Editing a minibinder against a DUF177 domain protein

The target is a DUF177 domain-containing protein from Actinomycetota.

Target sequence: MMSSPQTRALRINMVELLRHPGRGRTIEQEISAEDLGCQLGPGQFEIAGNVVVGVTAVAATDDIAVSGLVAIPWSGECRRCLKAISGVRNVDFDERFAPARDRDRLSSVDSELSLVEGDQIDLVEPIRETVMIETPTSVLCSDGCKGICDVCGVDRNEASCECVVVVRDERWAALDDLQLDD

Starting binder sequence: GAAILEAFLRAMDADDLEELFEELKQEFKRQRKFRISHGYTRAERKEFANEFFDNIFAVREEIRRRFRKRRQ

Predicted starting complex, target first:
Amino acid sequence: MMSSPQTRALRINMVELLRHPGRGRTIEQEISAEDLGCQLGPGQFEIAGNVVVGVTAVAATDDIAVSGLVAIPWSGECRRCLKAISGVRNVDFDERFAPARDRDRLSSVDSELSLVEGDQIDLVEPIRETVMIETPTSVLCSDGCKGICDVCGVDRNEASCECVVVVRDERWAALDDLQLDD
Amino acid sequence: GAAILEAFLRAMDADDLEELFEELKQEFKRQRKFRISHGYTRAERKEFANEFFDNIFAVREEIRRRFRKRRQ
């Protein structure tokens, strides 16, 4: 299986850009989650259509900056009441690239460059990473969502109950003492 | 790590879960920048990303399973 037209559109001729510093190349591409290699895990919000990529690559003397927006259509469930919701997450994309053959010269000066072994920059993996981390995980249907009752399961947005709120137990108290790992 | 997973499995409040997921998102970004800055290869960074996402997806599913169980 070779690349799709969608993934080929996310490749940039680095050598050509470096020959023309300051000249921008704009990429506007829709690409499916499947072509990006975004594997949906259990409990993840769904990617609800094609991801829309709109970025511009501009070369300076020694490197290329690629910047723009990635728009992620998503669907999922409200984190409090589990009702179906959907939307679009717009994410800033900023990546810098340089030829791997320049690594000795560049790595002593600027450590935030992704090194490119061939003549082309491939944006698929950086975009995949952006989509995977930025696709929503915890969204409310509205800011005022009351959620469901922990005891009886009633949707508090539509009804009320007189269930007693459970007092925080010792397991929960231990959570207050945790320091999150790096 | 295991401490973060234990925290998620003990959390019963959806708002606490949102905070924990946001902290994990920021940790991924920090770890990605660290690897770029220290010359990790594209393959090594992809492996890290895959492992990180696999762990997060497992935690999300267990938490949703517990939340749906309480709704019953």

All structures and binding outcomes described here are computed, and none is measured.

The first design combines F8L, D16E and R42H, and is predicted to bind more tightly than the start. D16, in binder helix 2, rests against target W172, but E16 loses that contact, and positions 8 and 42 make no lasting contact before or after. The binder settles differently, with its R60 hydrogen bonding to the backbone of target L40 and its I63 meeting target T137. The gain may come from this repositioning, though no single edit can be credited. This becomes the working design.

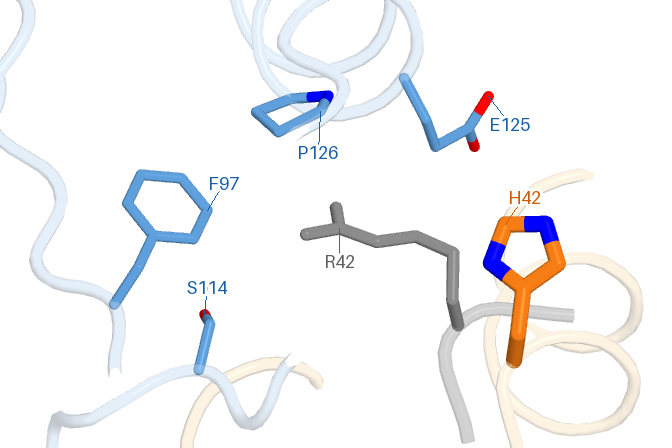
R42H near target F97, S114, E125 and P126, with the old side chain gray, the new one orange and target residues blue, as in all close-ups. In every panel, a dashed line is a polar contact in that particular model; the discussion ignores those that don't recur across predictions.

With A14I, A49P and F67W, predicted affinity decreases. I14 only grazes target R79. In helix 3, W67 hydrogen bonds to target E77 but gives up the contact F67 has with target L82. P49 loses alanine's light touch on target E125 and E129, and neighboring binder N50 loses its hydrogen bond to target R128. Proline may distort the helix here, but its effect is not isolated. The edits are dropped.

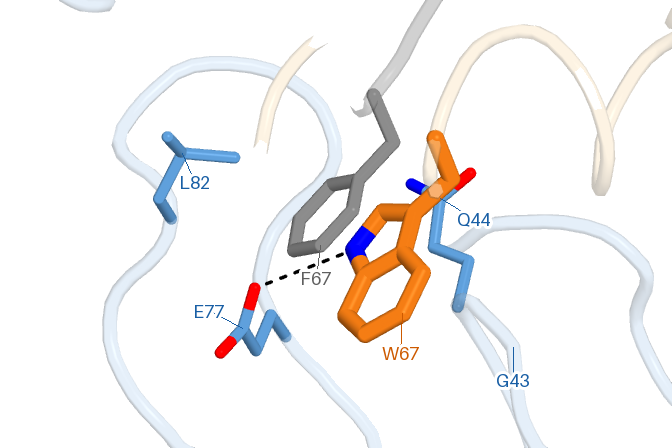
F67W with target G43, Q44, E77 and L82.

K25E together with F53I is expected to reduce affinity sharply. No reliable complex emerges, so only the old contacts can be read. K25, in helix 2, lies against target I133 and near target R89, while F53, in helix 3, covers target R128, M132 and I133. Isoleucine may cover that patch poorly, and glutamate could be repelled by nearby target E134. Neither edit is kept.

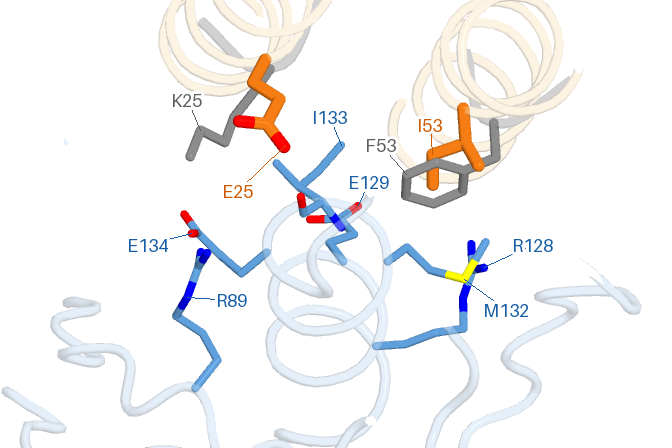
F53I and K25E with target R89, R128, E129, M132, I133 and E134.

A design carrying F21W, R60Q and R70F underperforms in silico. F21, in helix 2, sits against target P136 and T137; W21 retains only T137, adding a hydrogen bond to it. In helix 3, R60 hydrogen bonds to the target backbone at L40 and T135, and R70 does so at R79. Their replacements lose these bonds as the binder shifts, with Q60 touching target G43, Q44 and T137, and F70 touching target I148, D150 and G153. The new contacts may not make up for arginine's hydrogen bonds. The working design stands.

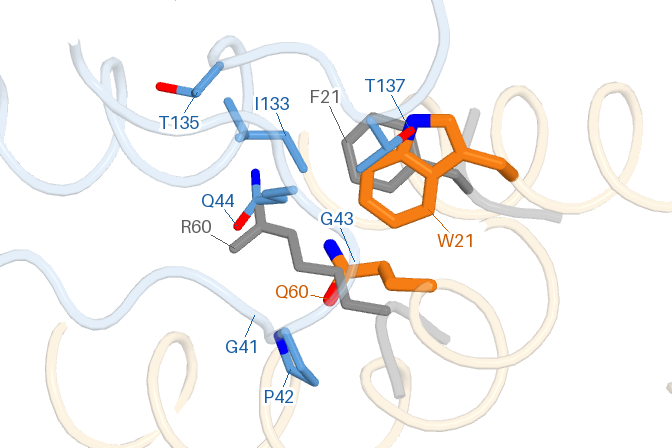
R60Q and F21W with target G41, P42, G43, Q44, I133, T135 and T137.

Pairing F21Y with K29H is inferior by the score, and the binder cannot be placed with confidence. Histidine is shorter than lysine and mostly neutral, so it probably cannot preserve the salt bridge from binder K29 to target E134. Tyrosine adds a hydroxyl to the ring that lies against target P136 and T137. Either could be responsible, and both are set aside.

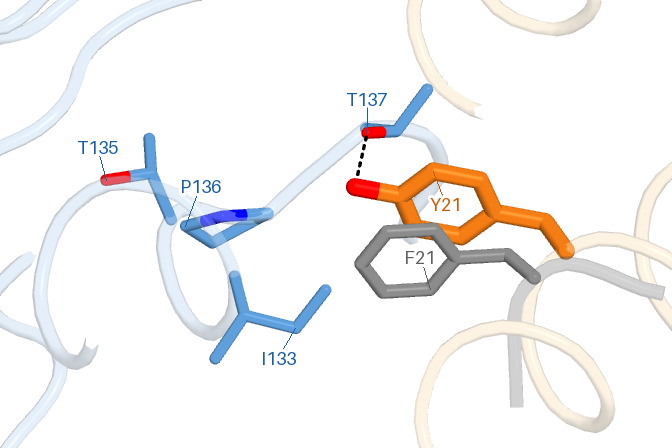
F21Y with target I133, T135, P136 and T137.

Under K25F and R60L, predicted affinity falls steeply, with no trustworthy model of the complex. Leucine cannot supply the side-chain hydrogen bonds that R60 makes to the target backbone, and phenylalanine removes a positive charge near target E134. Each position has now been changed in two unfavorable designs, which suggests that the original residues matter, although neither is tested alone. The pair is discarded.

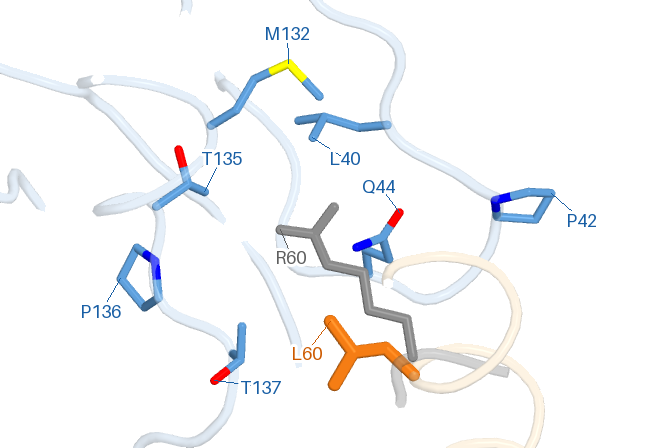
R60L with target L40, P42, Q44, M132, T135, P136 and T137.

The design with F53M and E61A is predicted to bind more weakly, and its placement is again uncertain. Binder E61 only brushes target P42, whereas F53 lies across target R128, M132 and I133. Losing the ring therefore seems the likelier cause. Methionine and isoleucine are both hydrophobic, but neither offers a broad, flat face. The working design is unchanged.

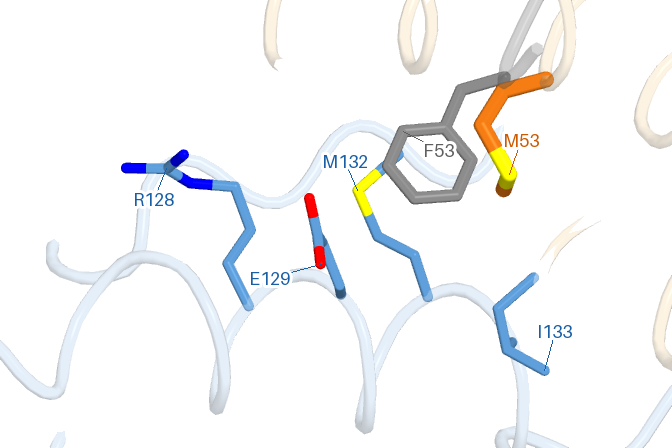
F53M with target R128, E129, M132 and I133.

A14I with N50D leaves predicted affinity about the same. Position 14 has no persistent target contact with either side chain. D50 turns asparagine's hydrogen bond with target R128 into a salt bridge, but it also brings negative charge near target E125, and the two effects may cancel. The result hints that A14I was not the main liability in its earlier combination. These edits are not carried forward.

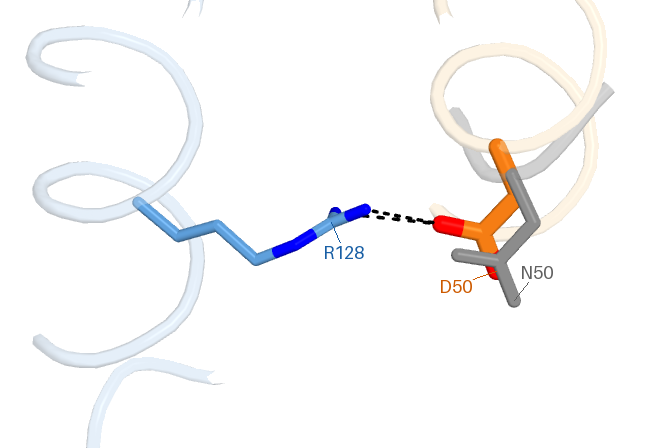
N50D with target R128.

F57L and F67Y, both in helix 3, are together expected to enhance affinity. F57 rests on target G41 and P42, while the smaller L57 meets target L40, a natural hydrophobic partner. F67 touches target Q44, E77 and L82, and Y67 instead lies against Q44 and R79, where a hydroxyl may suit the polar surroundings. Binder R60 also trades its hydrogen bond to the target L40 backbone for one to the P136 backbone. The gain belongs to the pair, and both enter the working design.

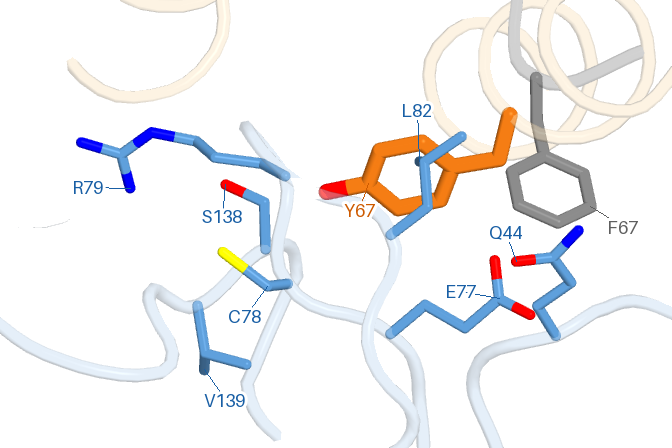
F67Y with target Q44, E77, C78, R79, L82, S138 and V139.

On its own, E23F is superior by the score. Neither side chain at this helix 2 position holds a contact with the target, so direct contacts do not explain the gain. Elsewhere, binder Y67 acquires a hydrogen bond to the backbone of target R79, and binder R71 comes against target L82. The effect may be indirect, through the seating of the helices. F23 is kept.

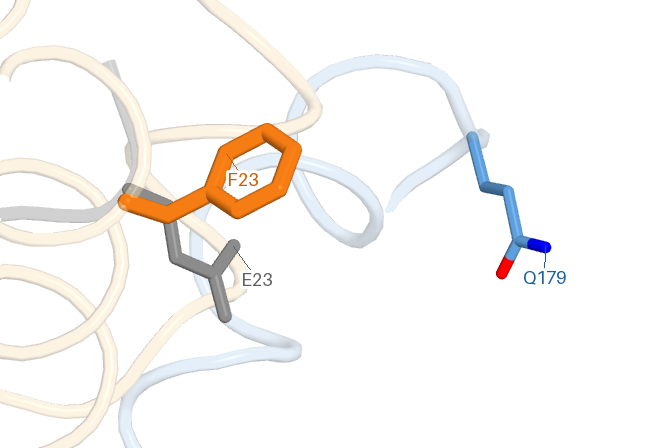
E23F with target Q179.

Next comes I36K, and predicted affinity decreases. I36, in helix 2, nestles against target E112 and L113. Lysine leaves both to form a salt bridge with target E95, and the binder moves, losing the contact between its L57 and target L40 and the bond from its Y67 to the target R79 backbone. Despite the nearby acids, nonpolar packing appears more useful here than another charge pair. I36 stays.

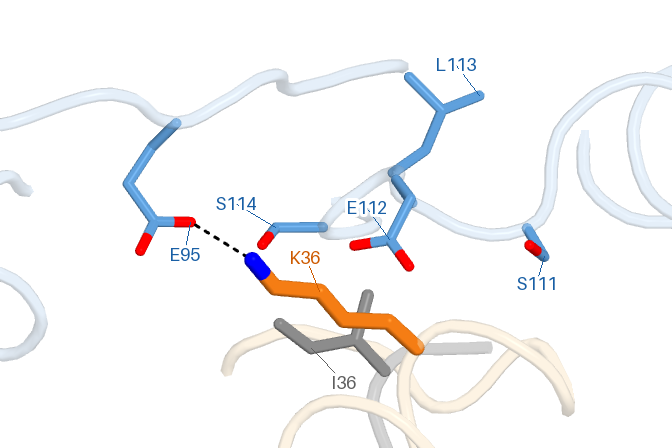
I36K with target E95, S111, E112, L113 and S114.

The single edit E18Y underperforms in silico. E18, in helix 2, hydrogen bonds to target S138. Tyrosine leans against target R79 and S138 without that bond, and binder Y67 again loses its link to the R79 backbone. A carboxylate probably suits this spot beside a serine and an arginine better than a bulky neutral ring. The edit is dropped.

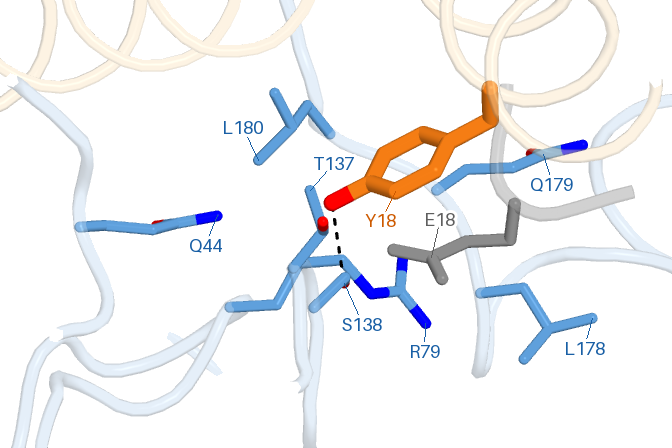
E18Y with target Q44, R79, T137, S138, L178, Q179 and L180.

R71N, near the end of helix 3, is expected to reduce affinity. Asparagine still touches target L82 but cannot form arginine's salt bridge to target E77. Its neighbors also lose contacts: binder R70 no longer pairs with target D150, and Y67 loses target L82 and its bond to the R79 backbone. A long, positive side chain seems to help hold this end of the helix in place, and R71 is retained.

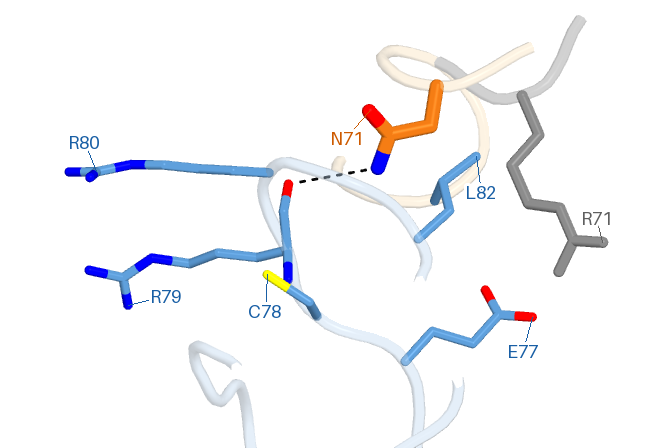
R71N with target E77, C78, R79, R80 and L82.

Combining A7V, R32A and R45Y gives a design predicted to bind far more weakly, with no dependable binding arrangement. Binder A7 has no regular target contact and R45 only skims target S114, but R32, in helix 2, forms salt bridges with target E95 and E129. Removing it is the most plausible cause, though the other edits may contribute. None is adopted.

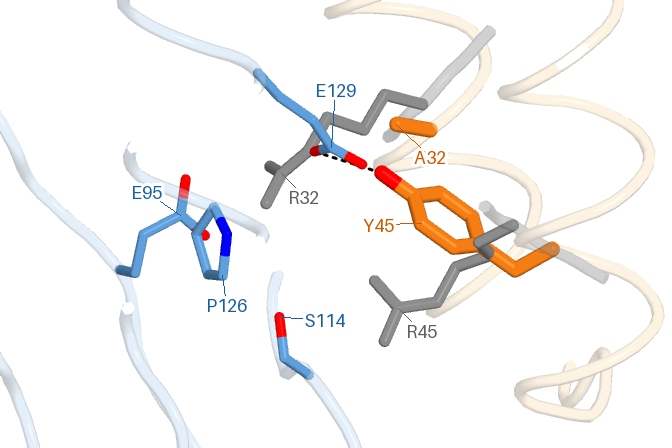
R32A and R45Y with target E95, S114, P126 and E129.

With I4A and E18D, the binder outperforms the working design in silico. Position 4, in helix 1, makes no stable target contact either way. D18 keeps glutamate's hydrogen bond to target S138 and adds a salt bridge to target R79, while binder F53 slips off target I133. The shorter acid may be better placed to engage both partners, consistent with the tyrosine result, although I4A could share the credit. Both edits are carried forward.

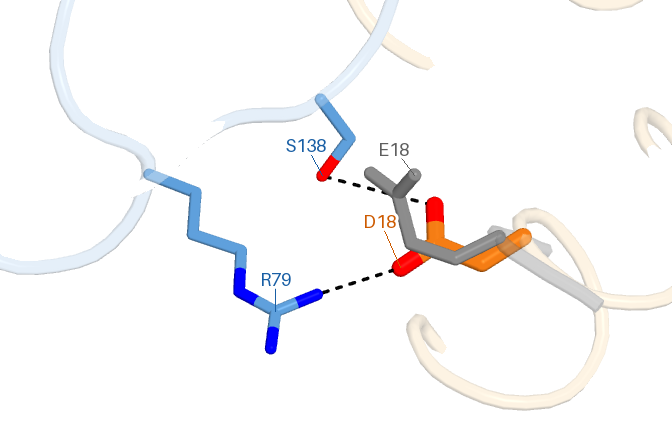
E18D with target R79 and S138.

I36K is tried again on this updated background, and predicted affinity drops sharply. Lysine forms a salt bridge with target E95, touches E112 and hydrogen bonds to S114, yet it loses isoleucine's contact with L113. The binder shifts, its A49 leaves target E129, and its Y67 loses target C78 and the bond to the R79 backbone. On both backgrounds, the new polar contacts seem to come at the expense of the wider fit. The edit is rejected.

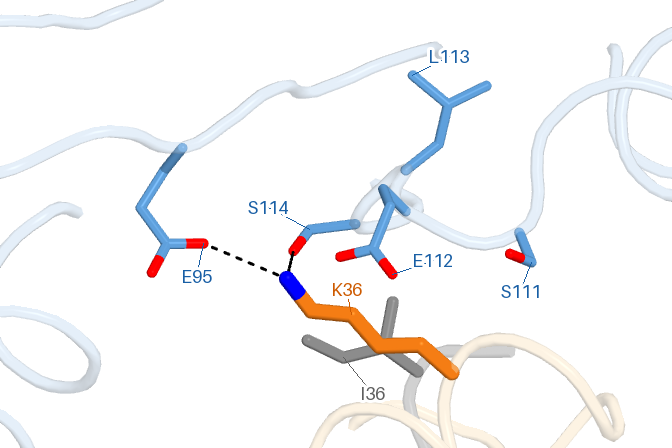
I36K with target E95, S111, E112, L113 and S114.

The best design overall carries I4A, F8L, D16E, E18D, E23F, R42H, F57L and F67Y. It is predicted to bind much more tightly than the start, and its interface is modelled with confidence.

Final binder sequence: GAAALEALLRAMDADELDELFEFLKQEFKRQRKFRISHGYTHAERKEFANEFFDNILAVREEIRRRYRKRRQ

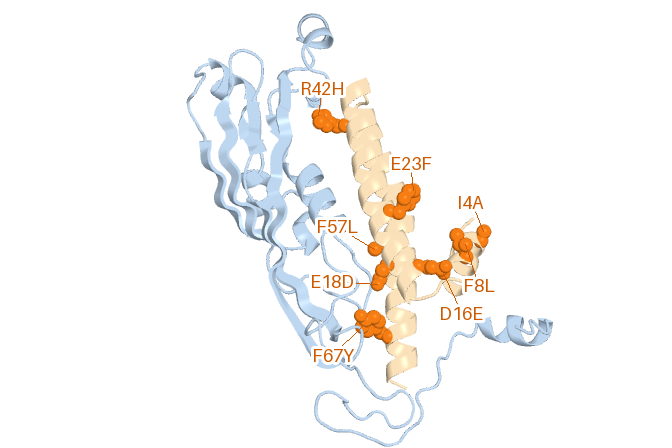
The whole final complex, with the target pale blue, the binder pale orange and side chains that differ from the start shown as orange spheres.

Against this target, the predictions favor an interface built from binder helices 2 and 3, with a hydrophobic center. Binder F28 lies against target I133, aromatic F53 against target M132, and L57 against target L40 and M132, with F21 alongside at target T137. At the edge, position 36 does better with nonpolar isoleucine, which reaches target L113, than with lysine.

Around that center, the predictions favor long, positive binder side chains facing the target's acids: K25 and K29 at E134, R32 at E95 and E129, R70 at D150 and R71 at E77. Binder R60 supplies hydrogen bonds to the target backbone at T135 and P136. Position 18 suits a short acid that engages target R79 and S138, and position 67 suits a tyrosine that bonds to the target backbone at E77 and R79.

The clearest things to avoid, each tested alone, are lysine at binder position 36, tyrosine at 18 and asparagine at 71. The predictions also disfavor designs that replace binder F21, K25, K29, R32, F53, R60 or R70, or introduce P49 or W67, although that evidence comes only from combined edits. An added salt bridge is not enough to raise predicted affinity, and it is best judged by whether the surrounding packing and backbone hydrogen bonds survive.